# A minibinder against acetyl-CoA synthetase

Target, an acetyl-CoA synthetase from the Bacteroidota/Chlorobiota group, possibly a single domain: MSAVKLNIKTKEELLAAADEIKKSFLVNGLEVEEFLIQQFVKIKHELLIGGFRDPSFGPIIMFGSGGKYVEVFGDTAIKSCYLTDEDIEKMIVETSIGKILRGVRGELPGNIPGLKRIIKSCATMMIENNNIIEFDLNPLIVGEDDKYYAVDVRIKID

Starting binder: MSIDDLPWDEAEFVVAEAPADAPRGRDPDGTITPLNRDPADQAELRRLLRQMLGDGPEAPAVATAVFRR

Computed backbone of the complex, before any changes:
């Protein structure tokens, strides 16, 4: 039983695919009324940007390698959300994924100004919204087109 | 997020059943995701996403929606 339909390019194709999924589940006695649709992205890198509030240090932001195994690999840098430009630069150079994005031997760098802007904007969000307990952009995708895609977002609010 | 917000002219998509445990409002621990259907929470999520990701030409695309059929 396939629950995922690919190559959806129009709303008409979306609705037809949803009907196919609904029929497939109904054959197994299950009713499906709600569907998730996401843009298809050819993934080049998976990044993590996240934040939380530390009782002693205040709002914290972190950047690093993303994906479901982030805790195993430990490729993250952590700073106060009160970032200088130098702090943001350090987060990038302190991580393996940040070094890769800056360009390793013979490779062109990725969109570093865009990454810095996203990190700063996320930190600013934590500073300006005291009711946010934590947030997680994992993965923040770098596509093979070198654009950023936020496909999974979680924000915990008090 | 509405399916009308998706970049239909520029991309292709994947579709699957929404997770059965996805809350229509905030989940019990206060977490908001794009799967949330409560209008006030959707408005707050859009505001926070705009702040977090920006809205300029280089802003990350948020291309996830939930819909009923």
């Amino acid at each position: 039983m396939s629950a995922v339909k690919l190559n959806i390019k129009t709303k008409e194709e979306l609705l037809a695919a949803a009907d196919e999924i609904k029929k497939s589940f109904l054959v197994n006695g299950l009713e499906v009324e709600e569907f998730l649709i996401q843009q298809f992205v050819k993934i080049k890198h998976e990044l993590l940007i996240g934040g939380f509030r530390d009782p002693s240090f205040g709002p914290i932001i972190m950047f690093g390698s993303g994906g479901k195994y982030v805790e195993v690999f430990g490729d993250t840098a952590i700073k106060s959300c009160y970032l200088t430009d130098e702090d943001i630069e350090k987060m990038i150079v302190e991580t393996s994924i940040g070094k890769i994005l800056r360009g390793v031997r013979g490779e062109l760098p990725g969109n570093i100004p865009g990454l810095k802007r996203i990190i700063k904007s996320c930190a600013t969000m934590m500073i300006e919204n005291n009711n946010i307990i934590e947030f997680d952009l994992n993965p923040l995708i770098v596509g093979e087109d070198d654009k950023y895609y936020a496909v999974d977002v979680r924000i915990k609010i008090d | 997020m509405s399916i009308d917000d998706l970049p239909w002219d520029e991309a292709e998509f994947v579709v699957a059943e929404a997770p059965a445990d996805a809350p229509r409002g905030r989940d019990p621990d206060g977490t908001i995701t794009p799967l949330n259907r409560d209008p006030a929470d959707q408005a707050e999520l859009r505001r926070l996403l705009r702040q977090m990701l920006g809205d300029g030409p280089e802003a990350p695309a948020v291309a996830t929606a939930v819909f009923r059929r």

The site includes the target's strands at E34–Q39 and K147–I157, a helical face around L14, and a hydrophobic patch around M125. The 69-residue binder meets it with strands, loops and a helix. All structures and binding effects here are computed, not measured, and may be mistaken.

Each variant is compared with the reference, the best design so far, and its swaps are dropped unless it takes that role.

## The binder's helix and C-terminal stretch

The first variant is L49M+A61L. Binder L49, in the helix, touches target V153, while A61 lies against target Y149 and forms backbone hydrogen bonds with Y148 and A150. Predicted binding is about the same. Methionine keeps the V153 contact, whereas leucine loses the bonds and only grazes A150. Neighbouring binder V62 gains contacts with target Q38, Y149 and V151, which may compensate.

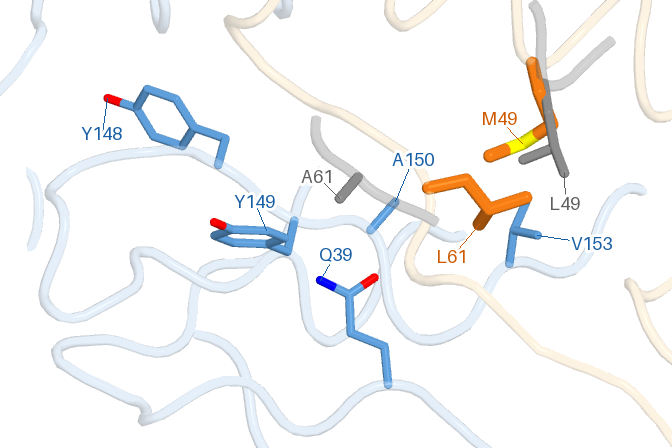
L49M+A61L near target Y148, Y149, A150 and V153, with old side chains gray, new ones orange and target residues blue. Dashes in these pictures mark polar contacts in a single prediction; the text follows the consensus of the predictions, so the two can differ.

F67N replaces a ring on the binder's last strand that nestles among target L14, A18, F35 and I37, its backbone bonded to F35. The swap is predicted to weaken binding sharply. No reliable bound arrangement emerges, so new contacts cannot be read. A small polar amide is probably a poor filler for this hydrophobic pocket.

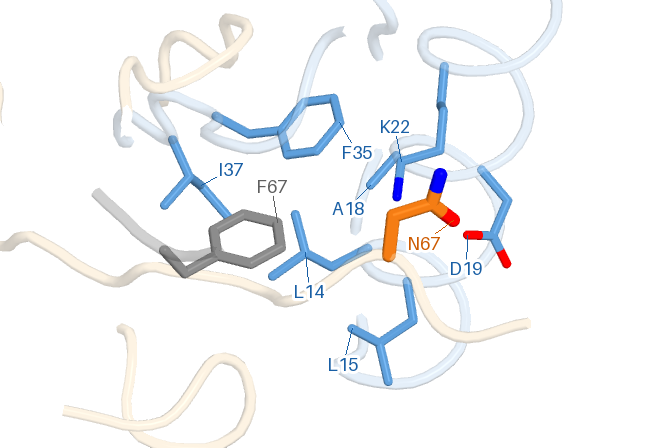
F67N laid onto the reference pose, with target L14, A18, F35 and I37.

R47I changes a helix residue that hydrogen-bonds to target N129. Binding is predicted to hold level. Isoleucine finds no lasting partner, suggesting that the bond adds little.

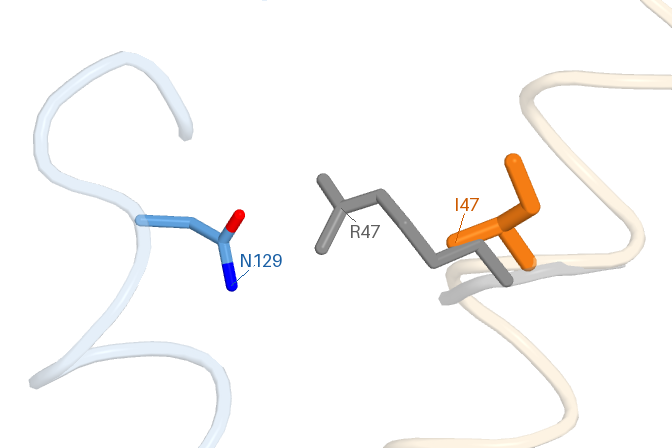
R47I beside target N129.

R69G removes the binder's terminal side chain. The arginine rests against target L15 and F35 and forms a salt bridge with D19, while its backbone bonds to K22 and E33. A large loss of binding is predicted, and the complex can no longer be modelled with confidence. Glycine offers neither charge nor hydrophobic surface, and its flexibility may also loosen the backbone bonds.

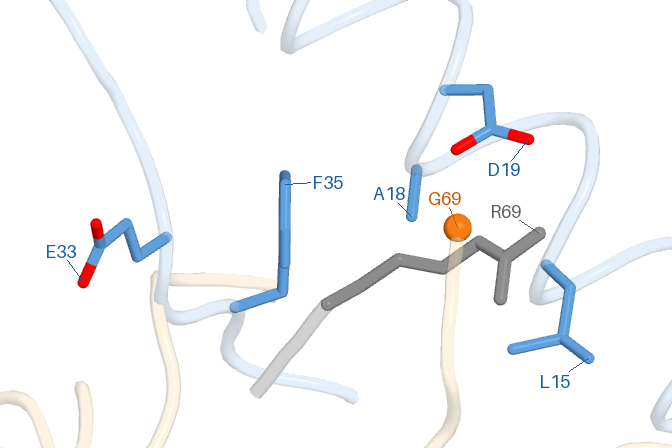
R69G laid onto the reference pose, with target L15, D19, E33 and F35.

## The strand pairings

F13Y+A16E alters the binder's first strand. F13 contacts target I8 and I37–Q39, with backbone bonds to N7 and I8; A16 touches target V4 and bonds to the L36 backbone. The pair makes no appreciable difference to predicted binding. Both new residues keep these contacts, probably because backbone pairing survives the swaps and tyrosine retains the ring.

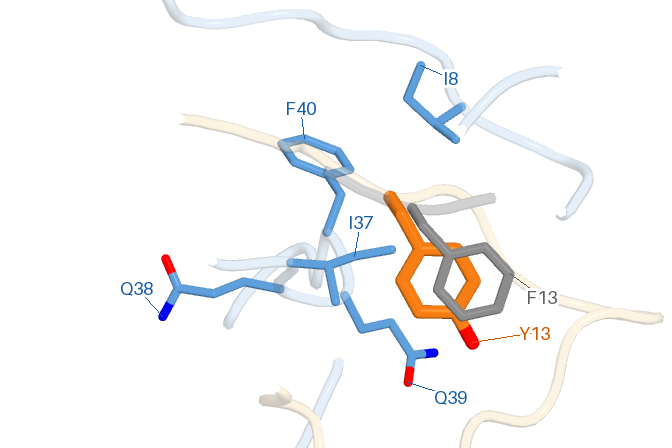
F13Y with target I8, I37, Q38 and Q39.

E12H+I32Y involves two binder strands. E12 touches target K9 and F40 and bonds to the F40 backbone, while I32 touches target I157 and bonds to the I155 backbone. Together the swaps are predicted to weaken binding. Histidine keeps the F40 bond and reaches target K42, but tyrosine has no stable contact, and the binder shifts, losing some first-strand contacts. Disrupted pairing at I155 is a plausible cause, though the swaps are not separated.

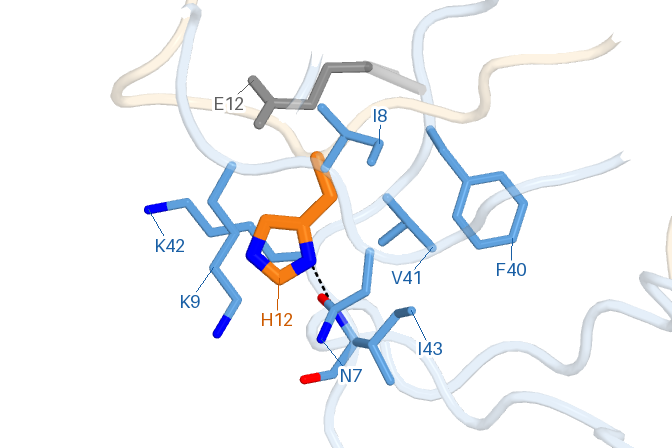
E12H with target K9, F40 and K42.

P60R replaces a proline in the binder's third strand that sits against target I118 and Y148. It is predicted to strengthen binding and becomes the reference. Arginine lies along target Y149 and takes over the backbone bonds to Y148 and A150 from binder A61, while binder E58 gains one to Y148. Proline has no backbone NH to donate, so replacing it probably lets the strand pair in a better register.

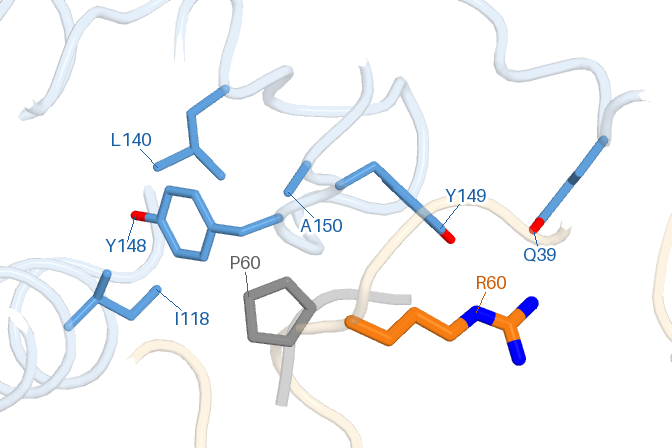
P60R with target I118, Y148, Y149 and A150.

On that background, P34N+A63P changes two binder loop residues. P34 touches target V153, and A63 hydrogen-bonds to target Q39. Binding is again predicted to strengthen, and both swaps join the reference. Asparagine bonds to the backbone of V151 and V153, using side-chain and backbone groups that proline lacks. The new P63 keeps a backbone bond to Q39, rests against it and may stiffen the loop. Either swap or both could supply the gain.

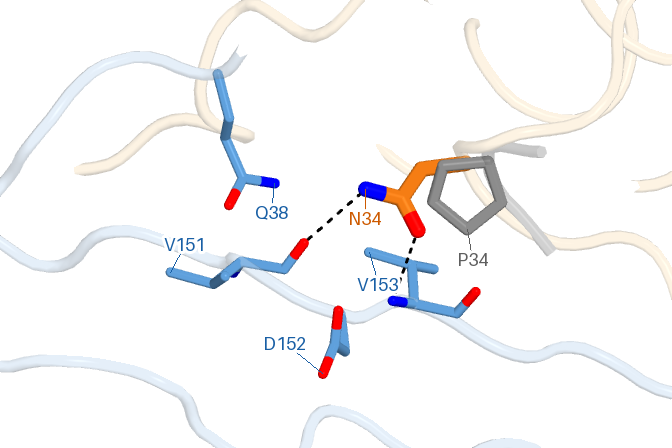
P34N with target V151, D152 and V153.

In G30V+A59R, the binder residues at stake are G30, backbone-bonded to target I157, and A59, which touches target Y148. The variant is predicted to weaken binding greatly. Valine now sits by V153, arginine lies against K147 and Y149, and binder I32 loses its bond to I155. The second strand appears to slip out of register, perhaps because valine cannot fit where glycine does, but A59R may share the blame.

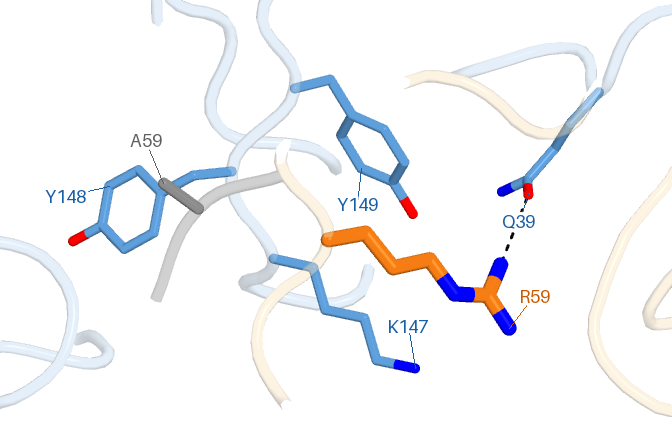
A59R with target K147, Y148 and Y149, the old binder laid onto the new pose.

T64Y enlarges a residue on the binder's last strand that hydrogen-bonds to target Q38. The prediction is weaker binding. Tyrosine leans on L36 and Q38 without that bond. Its bulk may suit the space poorly, and it lacks threonine's strand-favouring branched shape.

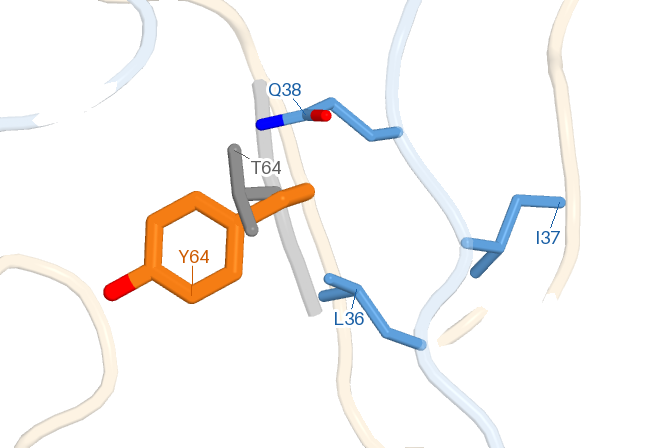
T64Y with target L36, I37 and Q38.

F13Y+A18L revisits the binder ring beside target I37–Q39 and changes binder A18, a loop residue that touches target E34 and F35 and bonds to the E34 backbone. Predicted binding stays comparable. Tyrosine adds a contact with target I8, while leucine finds no new partner, so the extra bulk seems merely tolerated.

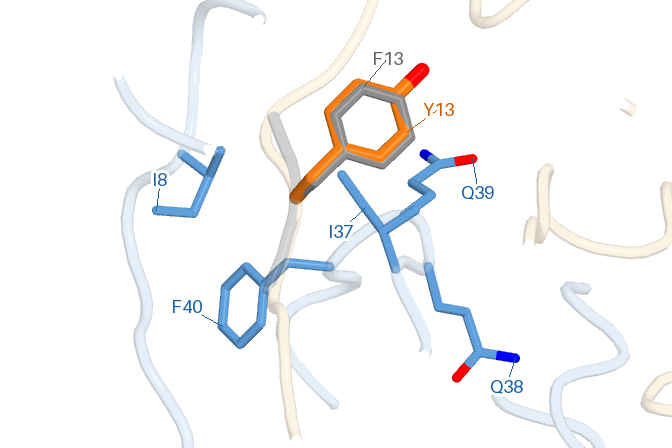
F13Y with target I8, I37, Q38 and Q39.

## The helix face and surrounding edges

R37I replaces a binder loop arginine that forms a salt bridge with target E34. The swap is neutral for predicted binding. Isoleucine makes no consistent target contact; the bridge may be worth little because water competes for both charges.

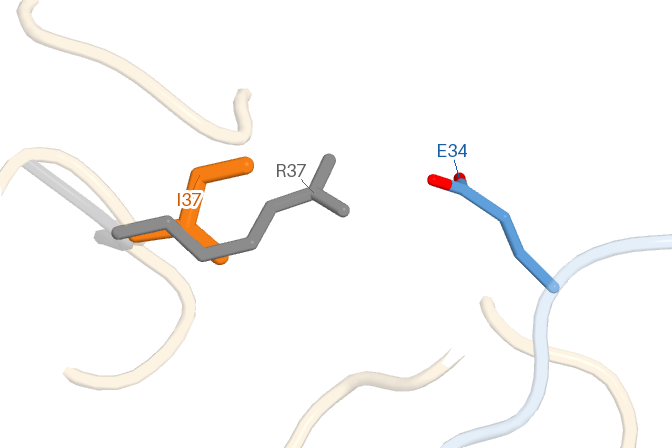
R37I beside target E34.

M52W changes the helix residue seated among target C122, M125, F135 and L137. This is predicted to weaken binding. Tryptophan keeps those partners and reaches I155, but binder L45, R47 and L48 lose contacts with target I155, N129 and I132, respectively. The rigid ring probably props the helix away from a pocket that flexible methionine fits.

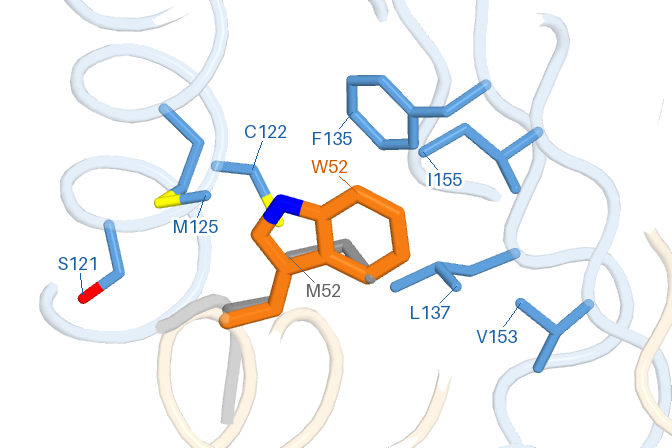
M52W with target C122, M125, F135, L137 and I155.

Next door, Q51M replaces a binder glutamine that touches target M125 and hydrogen-bonds to E128 and N129. Binding is expected to be essentially unchanged. Methionine keeps only the M125 contact, again suggesting that polar bonds at this edge are dispensable.

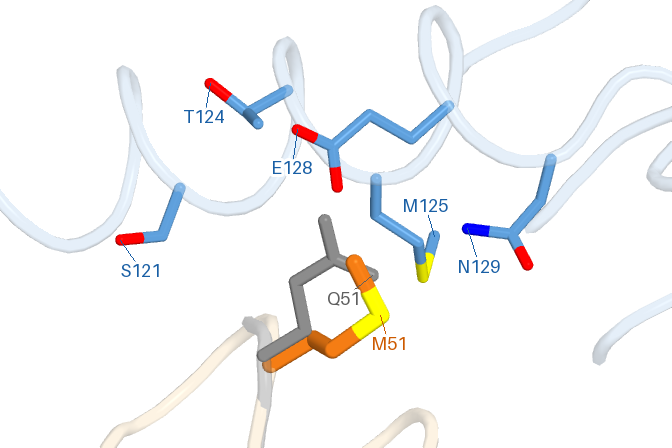
Q51M with target M125, E128 and N129.

E12D+E17Q returns to the binder's first strand, where E12 touches target K9 and bonds to the F40 backbone, and E17 lies against target F25 and V32. Predicted binding hardly moves. Aspartate adds a salt bridge with K9, to no evident benefit. Glutamine keeps both neighbours, so that contact probably depends on shape more than charge.

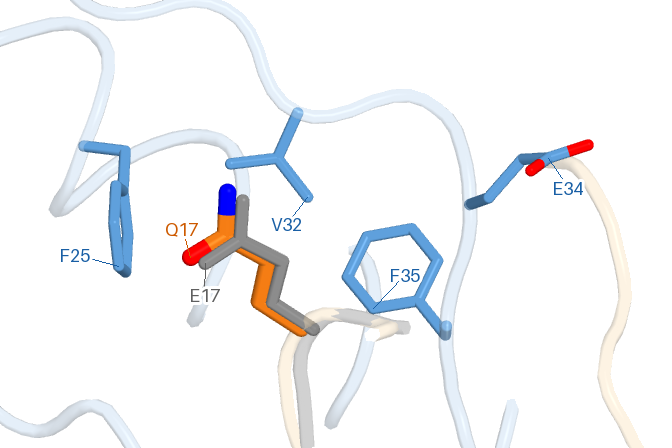
E17Q with target F25 and V32.

T31I+L48V pairs a binder strand residue that only brushes target R154–K156 with a helix residue touching target M125, I132 and I155. The variant matches the reference in predicted binding. Isoleucine settles against R154 and K156, while the shorter valine no longer reaches I132. These changes may cancel, or both may be minor.

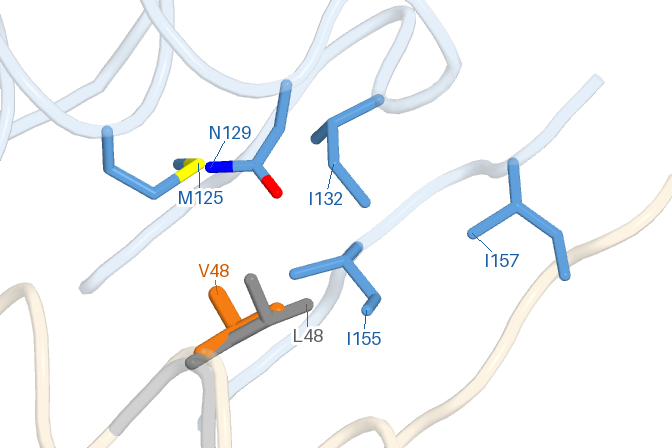
L48V with target M125, I132 and I155.

A16E, now alone, replaces the binder alanine that touches target V4 and bonds to the L36 backbone. As in the earlier pairing, predicted binding is little changed. Glutamate preserves both interactions, consistent with a position held mainly through its backbone.

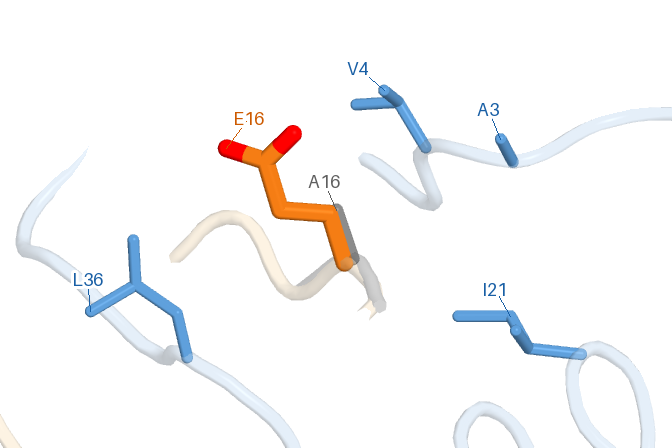
A16E with target V4 and L36.

## The complex as a whole

The best design carries P34N+P60R+A63P. It is predicted to bind far more strongly than the starting binder, with a confidently modelled interface.

Final binder: MSIDDLPWDEAEFVVAEAPADAPRGRDPDGTITNLNRDPADQAELRRLLRQMLGDGPEARAVPTAVFRR

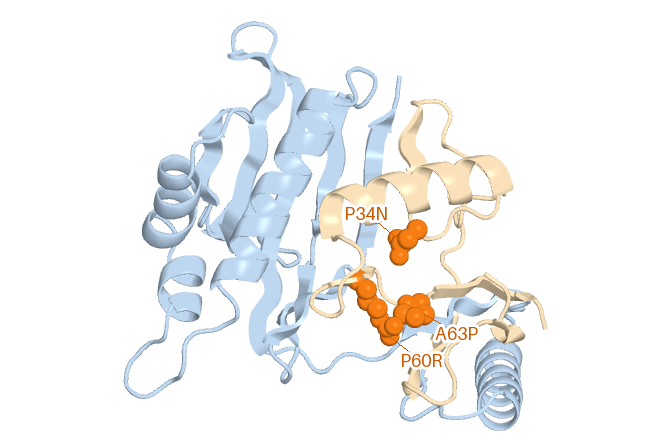
The final complex, with the target pale blue, the binder pale orange and side chains that differ from the start as orange spheres.

The predictions favor a binder that pairs its backbone with the target's strands and fills the pockets beside them. At binder position 67, they favor a large hydrophobic ring against target L14, A18, F35 and I37. At 69, arginine supplies both packing and a charge partner for target D19. The pocket by target M125 and F135 prefers flexible methionine to tryptophan at 52, and target Q38 prefers small, polar threonine to tyrosine at 64.

Along target Y148–V153, the predictions favor available backbone donors: arginine in place of proline at binder 60, and asparagine at 34, the latter tested only together with proline at 63. Keeping binder G30 and I32 is prudent, since variants that enlarge them lose pairing with target I155–I157, although each carries a second swap.

Binder positions 37, 47 and 51 can give up their polar contacts at little predicted cost, and the first strand accepts several swaps that preserve its backbone bonds. The changes to avoid are stripping the side chains at 67 and 69, crowding 52 or 64, and disturbing the pairing of the second strand.